Edits to an antibody Fv against an archaeal FeS cluster biogenesis protein

The target is the FeS cluster biogenesis domain-containing protein of an Archaeoglobales archaeon.

Target sequence: MLISEKAVEYLRENSIKEIRLSLFFDCSIKIKIELRKETSGQGIDFGGINVIADEDTLLFLEGLVIDVDLSNGGLIFRPE

Starting Fv, numbered sequentially along each chain: VH: EVQLQESGPSLVKPSQTLSLTCSVTGDSVADNNWSWIRKFPGNKLEYMGYIMDDGSTTYHPSLKSRISITRDTSKNQYYLQLNSVTTEDTATYYCARYGGDYWGQGTSVTVSS VL: DIVLTQSPATLSVTPGDSVSLSCRASQSVEDLLHWYQQKSHESPRLLIKYADFRMSGIPSRFSGSGSGTDFTLSINSVETEDFGMYFCQQSYRGRRTFGGGTKLEIK

This is the structural model for those sequences.
Amino acid sequence: MLISEKAVEYLRENSIKEIRLSLFFDCSIKIKIELRKETSGQGIDFGGINVIADEDTLLFLEGLVIDVDLSNGGLIFRPE
Amino acid sequence: EVQLQESGPSLVKPSQTLSLTCSVTGDSVADNNWSWIRKFPGNKLEYMGYIMDDGSTTYHPSLKSRISITRDTSKNQYYLQLNSVTTEDTATYYCARYGGDYWGQGTSVTVSS
Amino acid sequence: DIVLTQSPATLSVTPGDSVSLSCRASQSVEDLLHWYQQKSHESPRLLIKYADFRMSGIPSRFSGSGSGTDFTLSINSVETEDFGMYFCQQSYRGRRTFGGGTKLEIK
């Protein structure tokens, strides 16, 4: 799982310090994204953004990139 | 509506410290990231640096030895200090929100004997 | 560090002309290239963010394109209020620099 430079800068502009990622089911497996302006410091650092996800979520996200599409309201996931 | 306003001296002597204030309304200095930019005679812009909501700062490498950006969240203000100024520091100084969507009007500063 | 070279330095046009302004980066900045307009006695105004996203309230005659090292701001049918300075600015990896600017002036 990677995070694009565009996503890092977008999150910095919005004062986001931490992303929490988890999986949920709604007709298919989907990703829940929680954005926080404070960090617990217990995650993986990507360019000053702390990312928190369990091992199953990280495995699901393997080969994906967190990116930004402002036409689509913000953060997206795309294949690498 | 977010508004930013620069204030400070318009004339500073060489070797002195330039000190500017940005007063912010319509937004919280504590909750956002804030920048200082200057425009030289000849219409050249320089991104001087910024302060993040956690108080951390990033400065242009050429200014790193003499620049300081600080804030006072209780006054909803942030500040520029530029030490040991020379005539090369004569410029219009702007405060701006980090993303570049809101700018102050700018304040003209001349460094002259 | 990352240098942005804008060309031409001055562009003289008649209202109604369509123009393109160039910004070239010394190394890839991906999409993290932004365009500002600054008219006389005004503060800079953000036009285009992330190479091609036009900001709210910016007329549709403005558009941006490019990625990596070569970027273009296009103005279809220049209007009299469009004259002034145009700057590109990059934000790659938290480092922020401006280009040298292009002056758009009346012929």

All structures and binding outcomes described here are computational predictions, and none has been measured.

1. The light-chain Leu32Arg mutant, in CDR-L1, underperforms the starting design in silico by a wide margin. Leu32 rests against Glu5, Lys6 and Glu9 of a target helix, whereas the mutant yields no reliable model of the complex. The nearby glutamates might seem to invite arginine, but the position probably needs a compact nonpolar group against the carbon stems of these side chains.

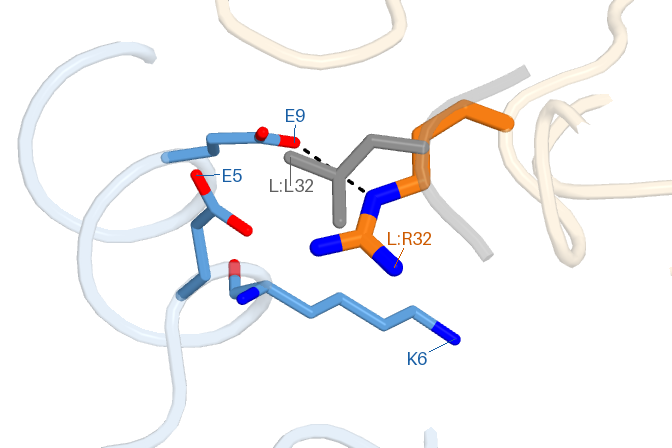
Light-chain Leu32Arg beside target Glu5, Lys6 and Glu9, with the old side chain gray, the new one orange and target residues blue. Here and below, any dashes link polar atoms that lie close in one sampled model; the description keeps to bonds found in a majority of the models.

2. With light-chain Tyr50Trp, in CDR-L2, the mutant performs about as well as the parent in silico. Tryptophan keeps the tyrosine's contacts with target Lys6 and Leu70 and also reaches target Tyr10. The site evidently has room for a larger ring without rewarding it, and tyrosine stays.

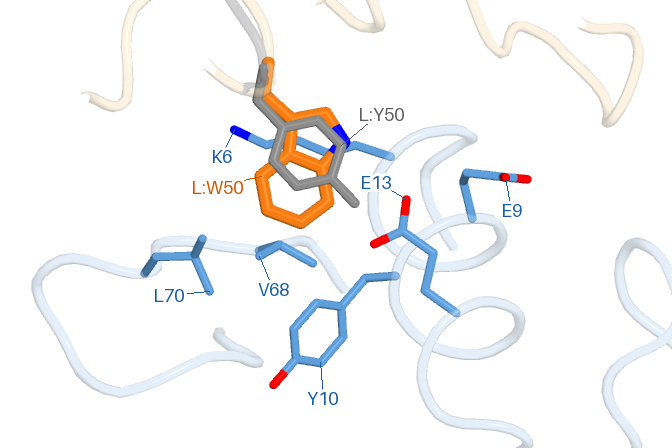
Light-chain Tyr50Trp with target Lys6, Tyr10 and Leu70.

3. Heavy-chain Tyr50Arg (CDR-H2), combined with light-chain Gly94Ile and Arg96Asn (CDR-L3), severely underperforms in silico. In the parent, heavy-chain Tyr50 hydrogen-bonds to target Arg12, light-chain Gly94 only grazes target Glu9 and Arg12, and light-chain Arg96 forms salt bridges with target Glu9 and Glu13. The mutant cannot be placed with confidence. Repulsion from target Arg12, crowding by isoleucine and the loss of a charge partner for the glutamates are all plausible causes, which this mutant cannot separate.

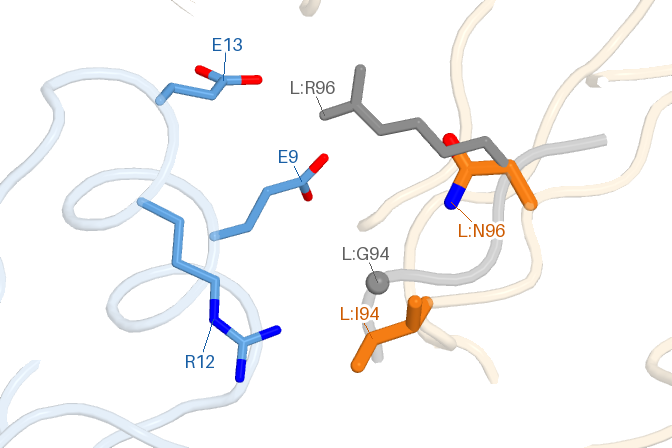
Light-chain Gly94Ile and Arg96Asn near target Glu9, Arg12 and Glu13.

4. A mutant carrying heavy-chain Tyr98Ser (CDR-H3) with light-chain Arg93Lys and Arg96Asp (CDR-L3) underperforms heavily in silico. In the parent, heavy-chain Tyr98 lies across target Glu9, Arg12 and Glu13 and hydrogen-bonds to Glu9, while light-chain Arg93 pairs with target Glu5. No dependable pose emerges for the mutant. Lysine preserves a positive charge, but serine removes the ring and aspartate brings a negative charge toward the target's glutamates. Any of these edits may contribute.

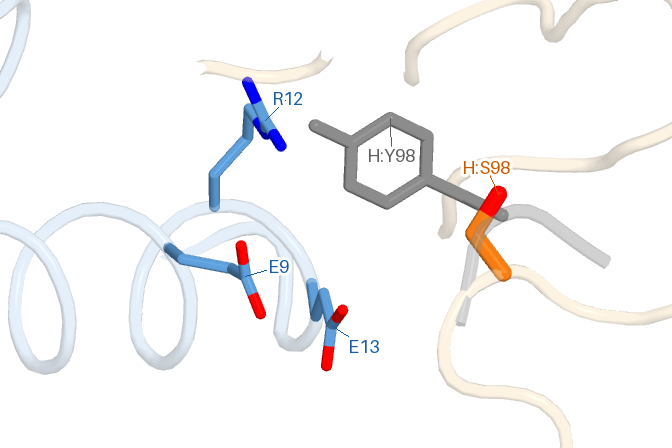
Heavy-chain Tyr98Ser with target Glu9, Arg12 and Glu13.

5. Heavy-chain Met52Trp, in CDR-H2, leaves performance in silico essentially unchanged. Both side chains lean on target Arg12. An indole can stack favorably with arginine, but here it appears to offer nothing beyond what methionine provides, so the edit is not kept.

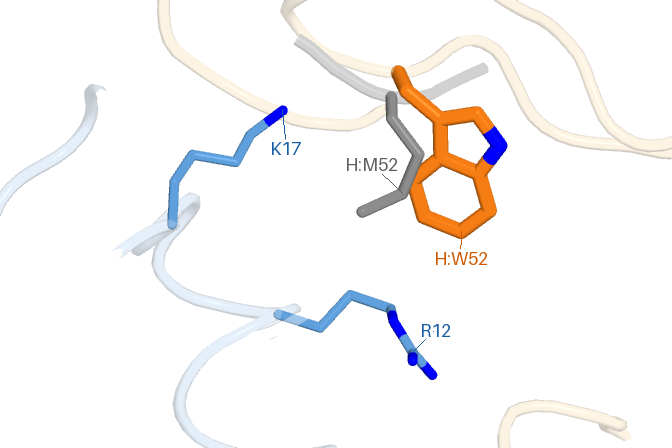
Heavy-chain Met52Trp near target Arg12 and Lys17.

6. Together, heavy-chain Asp53His (CDR-H2), light-chain Phe53Tyr (CDR-L2) and light-chain Ser91Ala (CDR-L3) outperform the parent in silico. Histidine gives up the aspartate's salt bridge to target Lys17, but lies against Ser15 and Lys17 and hydrogen-bonds to the target backbone at Ser15 and Lys37. On the light chain, Tyr53 still touches target Leu70 and Ala91 still touches target Glu9. The histidine changes the contacts most visibly, although the gain belongs to the combination. All three edits enter the new parent.

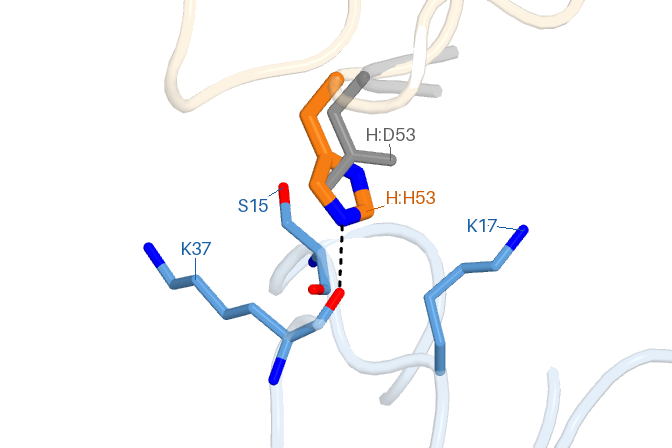
Heavy-chain Asp53His with target Ser15, Lys17 and Lys37.

7. The light-chain Ala91Tyr mutant underperforms this parent substantially in silico. Tyrosine still meets target Glu9, but other light-chain contacts give way: Glu30 leaves target Glu5, Leu32 leaves target Glu9, and Arg96 loses its salt bridge to target Glu13. A space that accommodates serine or alanine is probably too tight for a ring, which would push the neighboring residues off the helix.

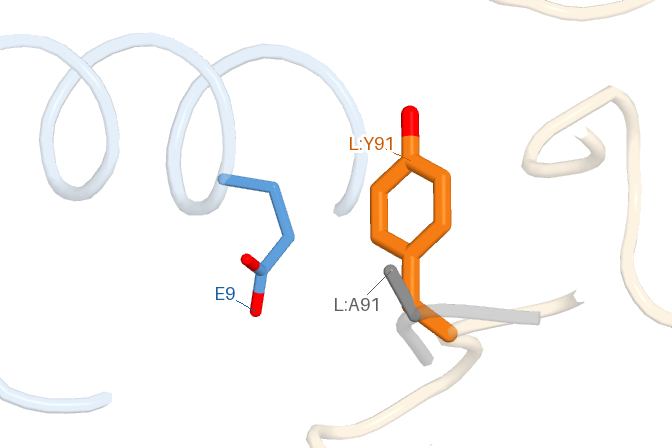
Light-chain Ala91Tyr beside target Glu9.

8. Light-chain Leu32Gly also underperforms markedly in silico. Leucine's contacts with target Glu5, Lys6 and Glu9 disappear, glycine makes no consistent contact of its own, and the Fv adopts a different pose. Since both arginine and glycine fare badly here, leucine's size and nonpolar surface seem to help seat the antibody on the helix.

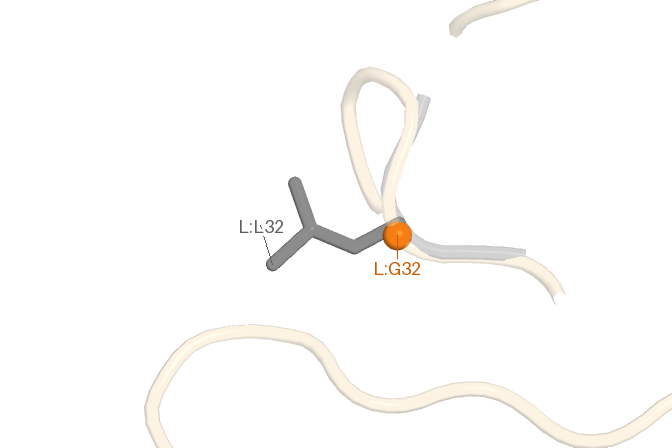
Light-chain Leu32Gly, with the old binder laid onto the new pose and no target residue close enough to draw.

9. Combining heavy-chain His53Asp with light-chain Tyr53Asn and Ala91Ser gives a mutant that underperforms in silico. Aspartate recovers the salt bridge to target Lys17 but lacks histidine's backbone hydrogen bonds to target Ser15 and Lys37. Asparagine still touches target Leu70, though a small amide is a less natural partner for leucine than a ring, and serine remains against target Glu9. The result fits the advantage seen in mutant 6 without isolating its source.

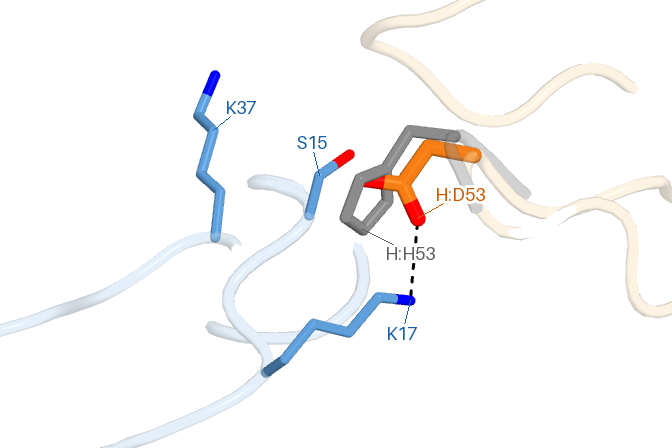
Heavy-chain His53Asp with target Ser15, Lys17 and Lys37.

10. On its own, heavy-chain Tyr98Arg underperforms the parent in silico. The parent's tyrosine hydrogen-bonds to target Glu9 and Arg12 and covers Glu9 and Glu13. Arginine forms a salt bridge with Glu9 but brings its charge close to target Arg12. Heavy-chain Tyr50 and His53 lose their hydrogen bonds to target Arg12 and the Lys37 backbone, respectively, and light-chain Ala91 parts from target Glu9. A neutral polar ring apparently suits this patch of mixed charges better than a cation does.

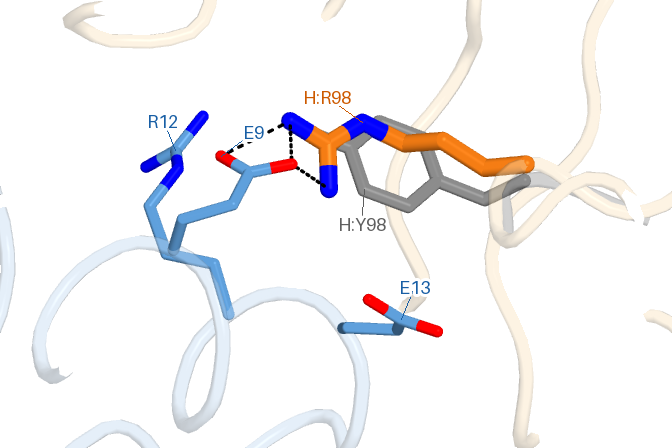
Heavy-chain Tyr98Arg among target Glu9, Arg12 and Glu13.

11. The light-chain Tyr50Phe mutant outperforms the parent in silico and replaces it. Removing the hydroxyl forfeits a hydrogen bond that the parent makes to target Glu13, while the ring keeps its contacts with target Lys6 and Leu70 and adds Glu9. Elsewhere, heavy-chain Tyr50 loses its hydrogen bond to target Arg12, and light-chain Arg96 its salt bridge to target Glu13. These losses make the gain hard to explain from contacts alone. A wholly nonpolar ring may sit here more comfortably than tyrosine or tryptophan, which both carry a polar group.

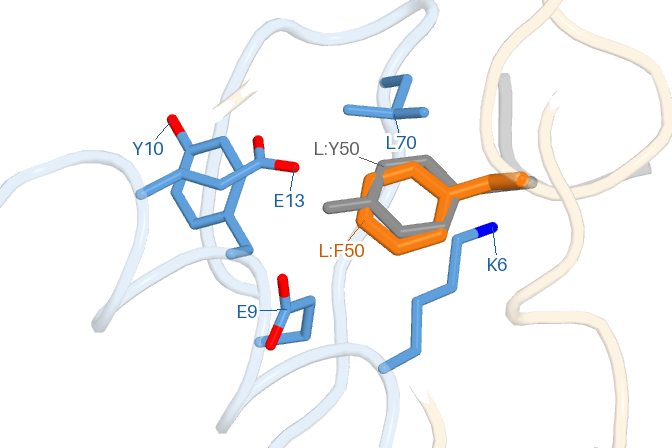
Light-chain Tyr50Phe with target Lys6, Glu9, Glu13 and Leu70.

12. Heavy-chain Met52Glu outperforms the parent in silico and is carried forward. Methionine's contact with target Arg12 is exchanged for a salt bridge to Lys17, on a target strand. Heavy-chain Tyr50 now rests on target Arg12 and light-chain Arg96 regains target Glu13, although heavy-chain Asn32 loses a hydrogen bond to target Ser15. Given that tryptophan made little difference, complementary charge seems to matter more than bulk at this position.

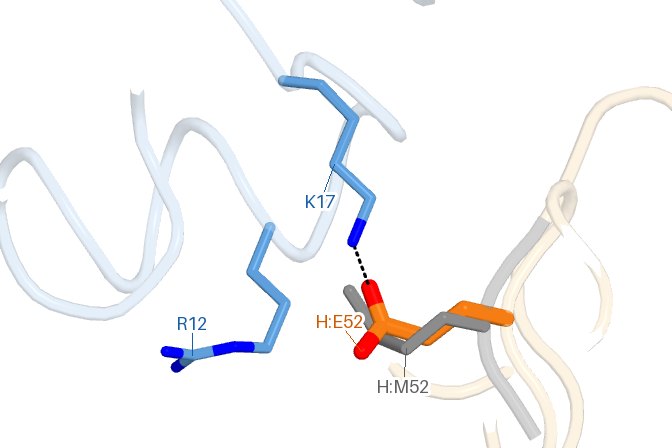
Heavy-chain Met52Glu near target Arg12 and Lys17.

13. In CDR-H1, the heavy-chain Asp31Leu mutant runs level with the parent in silico. This position hydrogen-bonds to target Ser15 and Lys37 through its backbone, which leucine does equally well. That probably explains why swapping a charge for a hydrocarbon matters so little. Aspartate is retained.

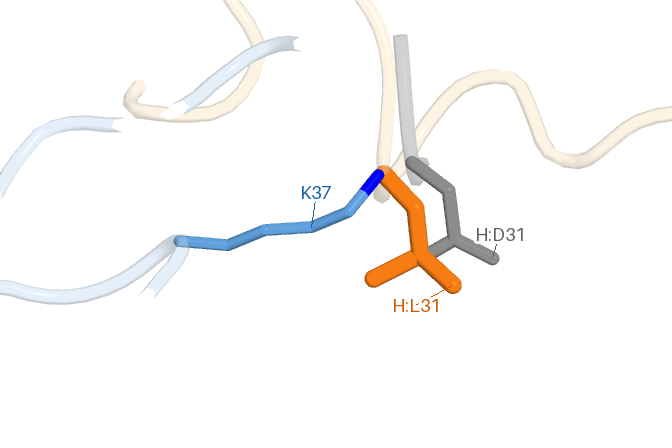
Heavy-chain Asp31Leu beside target Lys37.

14. With light-chain Phe50Pro, the mutant underperforms drastically in silico. Phenylalanine spans target Lys6, Glu9 and Leu70, whereas the proline mutant has no trustworthy docked arrangement. Proline lacks the reach of the aromatic residues tried here, and its constrained backbone may also distort CDR-L2.

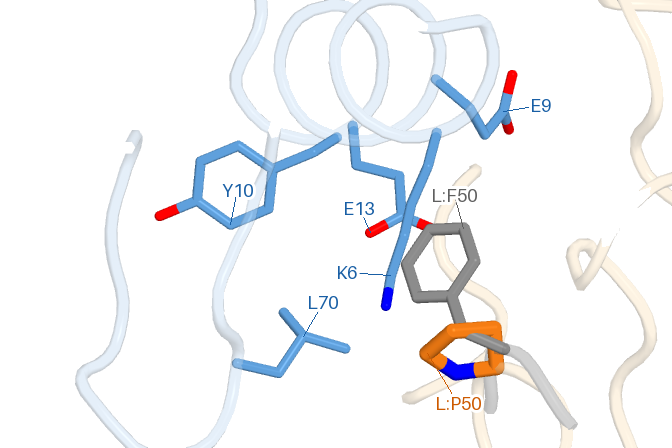
Light-chain Phe50Pro, laid onto the earlier design's pose, with target Lys6, Glu9 and Leu70.

15. Heavy-chain Gly99Gln, in CDR-H3, roughly matches the parent in silico. Glycine only brushes target Glu13, while glutamine lies against it and hydrogen-bonds to its backbone. The added contact brings no clear benefit, perhaps because ordering a flexible side chain offsets it, and glycine stays.

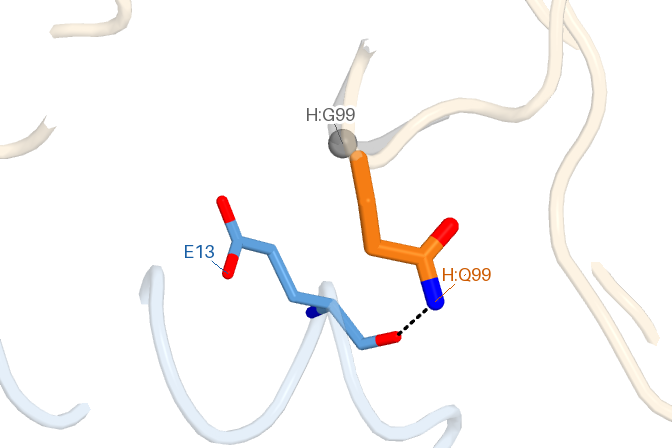
Heavy-chain Gly99Gln next to target Glu13.

16. The mutant bearing heavy-chain His53Asp with light-chain Phe50Tyr and Tyr53Asn underperforms in silico. Aspartate again trades histidine's packing and backbone hydrogen bonds around target Ser15 and Lys37 for a salt bridge to Lys17. Light-chain Tyr50 keeps the ring contacts and restores the hydrogen bond to target Glu13, and light-chain Asn53 stays on target Leu70. The decline agrees with mutants 9 and 11, though it cannot be apportioned among the edits.

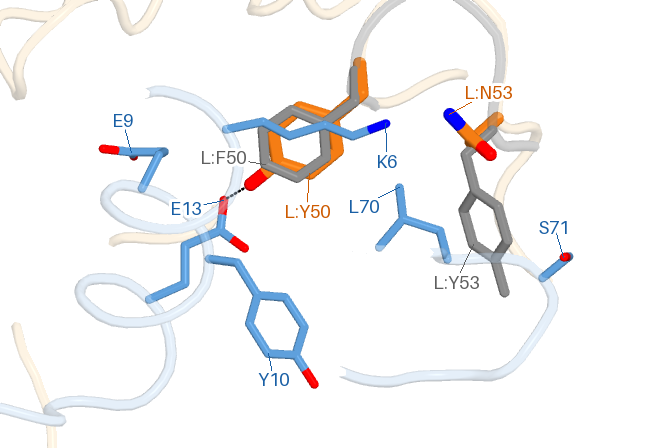
Light-chain Phe50Tyr and Tyr53Asn with target Lys6, Glu9, Glu13 and Leu70.

17. For heavy-chain Asp31Glu, performance in silico is comparable to the parent's. The backbone hydrogen bonds to target Ser15 and Lys37 persist, and the longer side chain adds a salt bridge to Lys37. Water may compete effectively with this ion pair. As with leucine, the side chain seems to count for little, and the edit is not adopted.

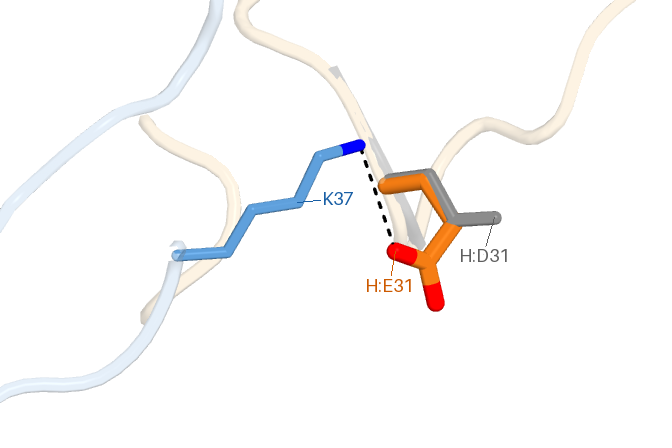
Heavy-chain Asp31Glu beside target Lys37.

18. Heavy-chain Gly99Asp neither outperforms nor underperforms the parent appreciably in silico. Aspartate makes fuller contact with target Glu13 than glycine does, and light-chain framework residue Lys49 also settles against that glutamate. The nearby lysine may temper the repulsion expected between the acids. As with glutamine, extra contact brings no evident gain, so glycine remains.

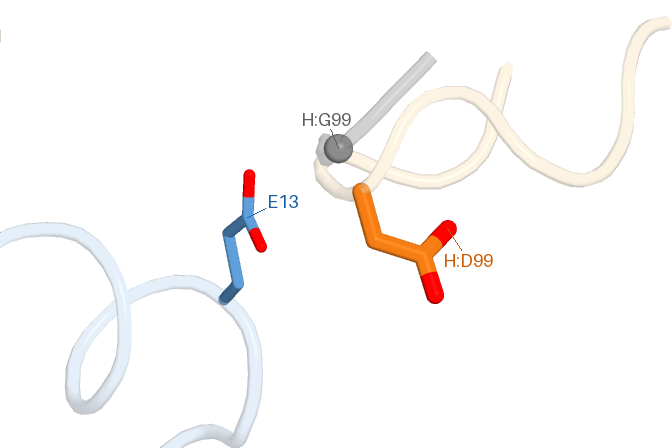
Heavy-chain Gly99Asp next to target Glu13.

The best design overall is mutant 12, which carries heavy-chain Met52Glu and Asp53His with light-chain Tyr50Phe, Phe53Tyr and Ser91Ala. It far outperforms the starting design in silico, and its interface is predicted with confidence.

Final sequence: VH: EVQLQESGPSLVKPSQTLSLTCSVTGDSVADNNWSWIRKFPGNKLEYMGYIEHDGSTTYHPSLKSRISITRDTSKNQYYLQLNSVTTEDTATYYCARYGGDYWGQGTSVTVSS VL: DIVLTQSPATLSVTPGDSVSLSCRASQSVEDLLHWYQQKSHESPRLLIKFADYRMSGIPSRFSGSGSGTDFTLSINSVETEDFGMYFCQQAYRGRRTFGGGTKLEIK

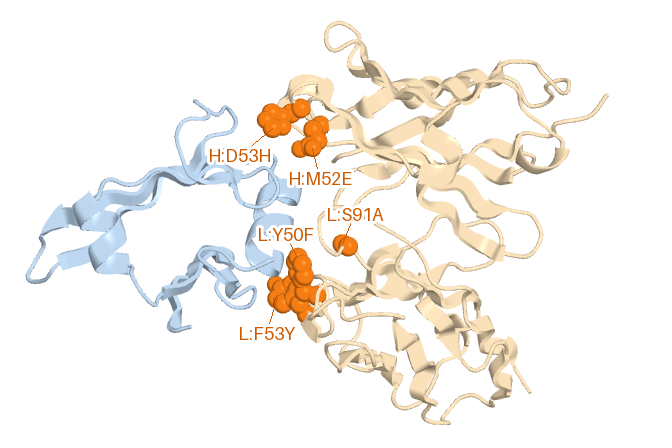
The whole final complex, with the target pale blue, the binder pale orange and the side chains that differ from the start shown as orange spheres.

The predictions favor a binder that meets the target's charged helix with both close packing and complementary charge. Light-chain Leu32 covers target Glu5, Lys6 and Glu9, and a nonpolar ring at light-chain 50 links that helix to target Leu70. Light-chain 91 is best kept small, and heavy-chain Tyr98 suits the mixed charges of target Glu9, Arg12 and Glu13. On the light chain, Arg93, Arg96 and Lys49 pair with the target's glutamates and Asp31 with its Lys6, although none of these is tested alone.

Beyond the helix, the predictions favor glutamate at heavy-chain 52, joining heavy-chain Asp54 at target Lys17. Histidine at heavy-chain 53, which engages the target backbone at Ser15 and Lys37, is favored as part of a set with light-chain Tyr53 and Ala91. Heavy-chain 31 and 99 tolerate the substitutions tried, without gain. The edits to avoid, by these predictions, are arginine or glycine at light-chain 32, proline at light-chain 50, a bulky ring at light-chain 91 and a positive charge at heavy-chain 98, along with combinations that strip light-chain Arg96 of its positive charge.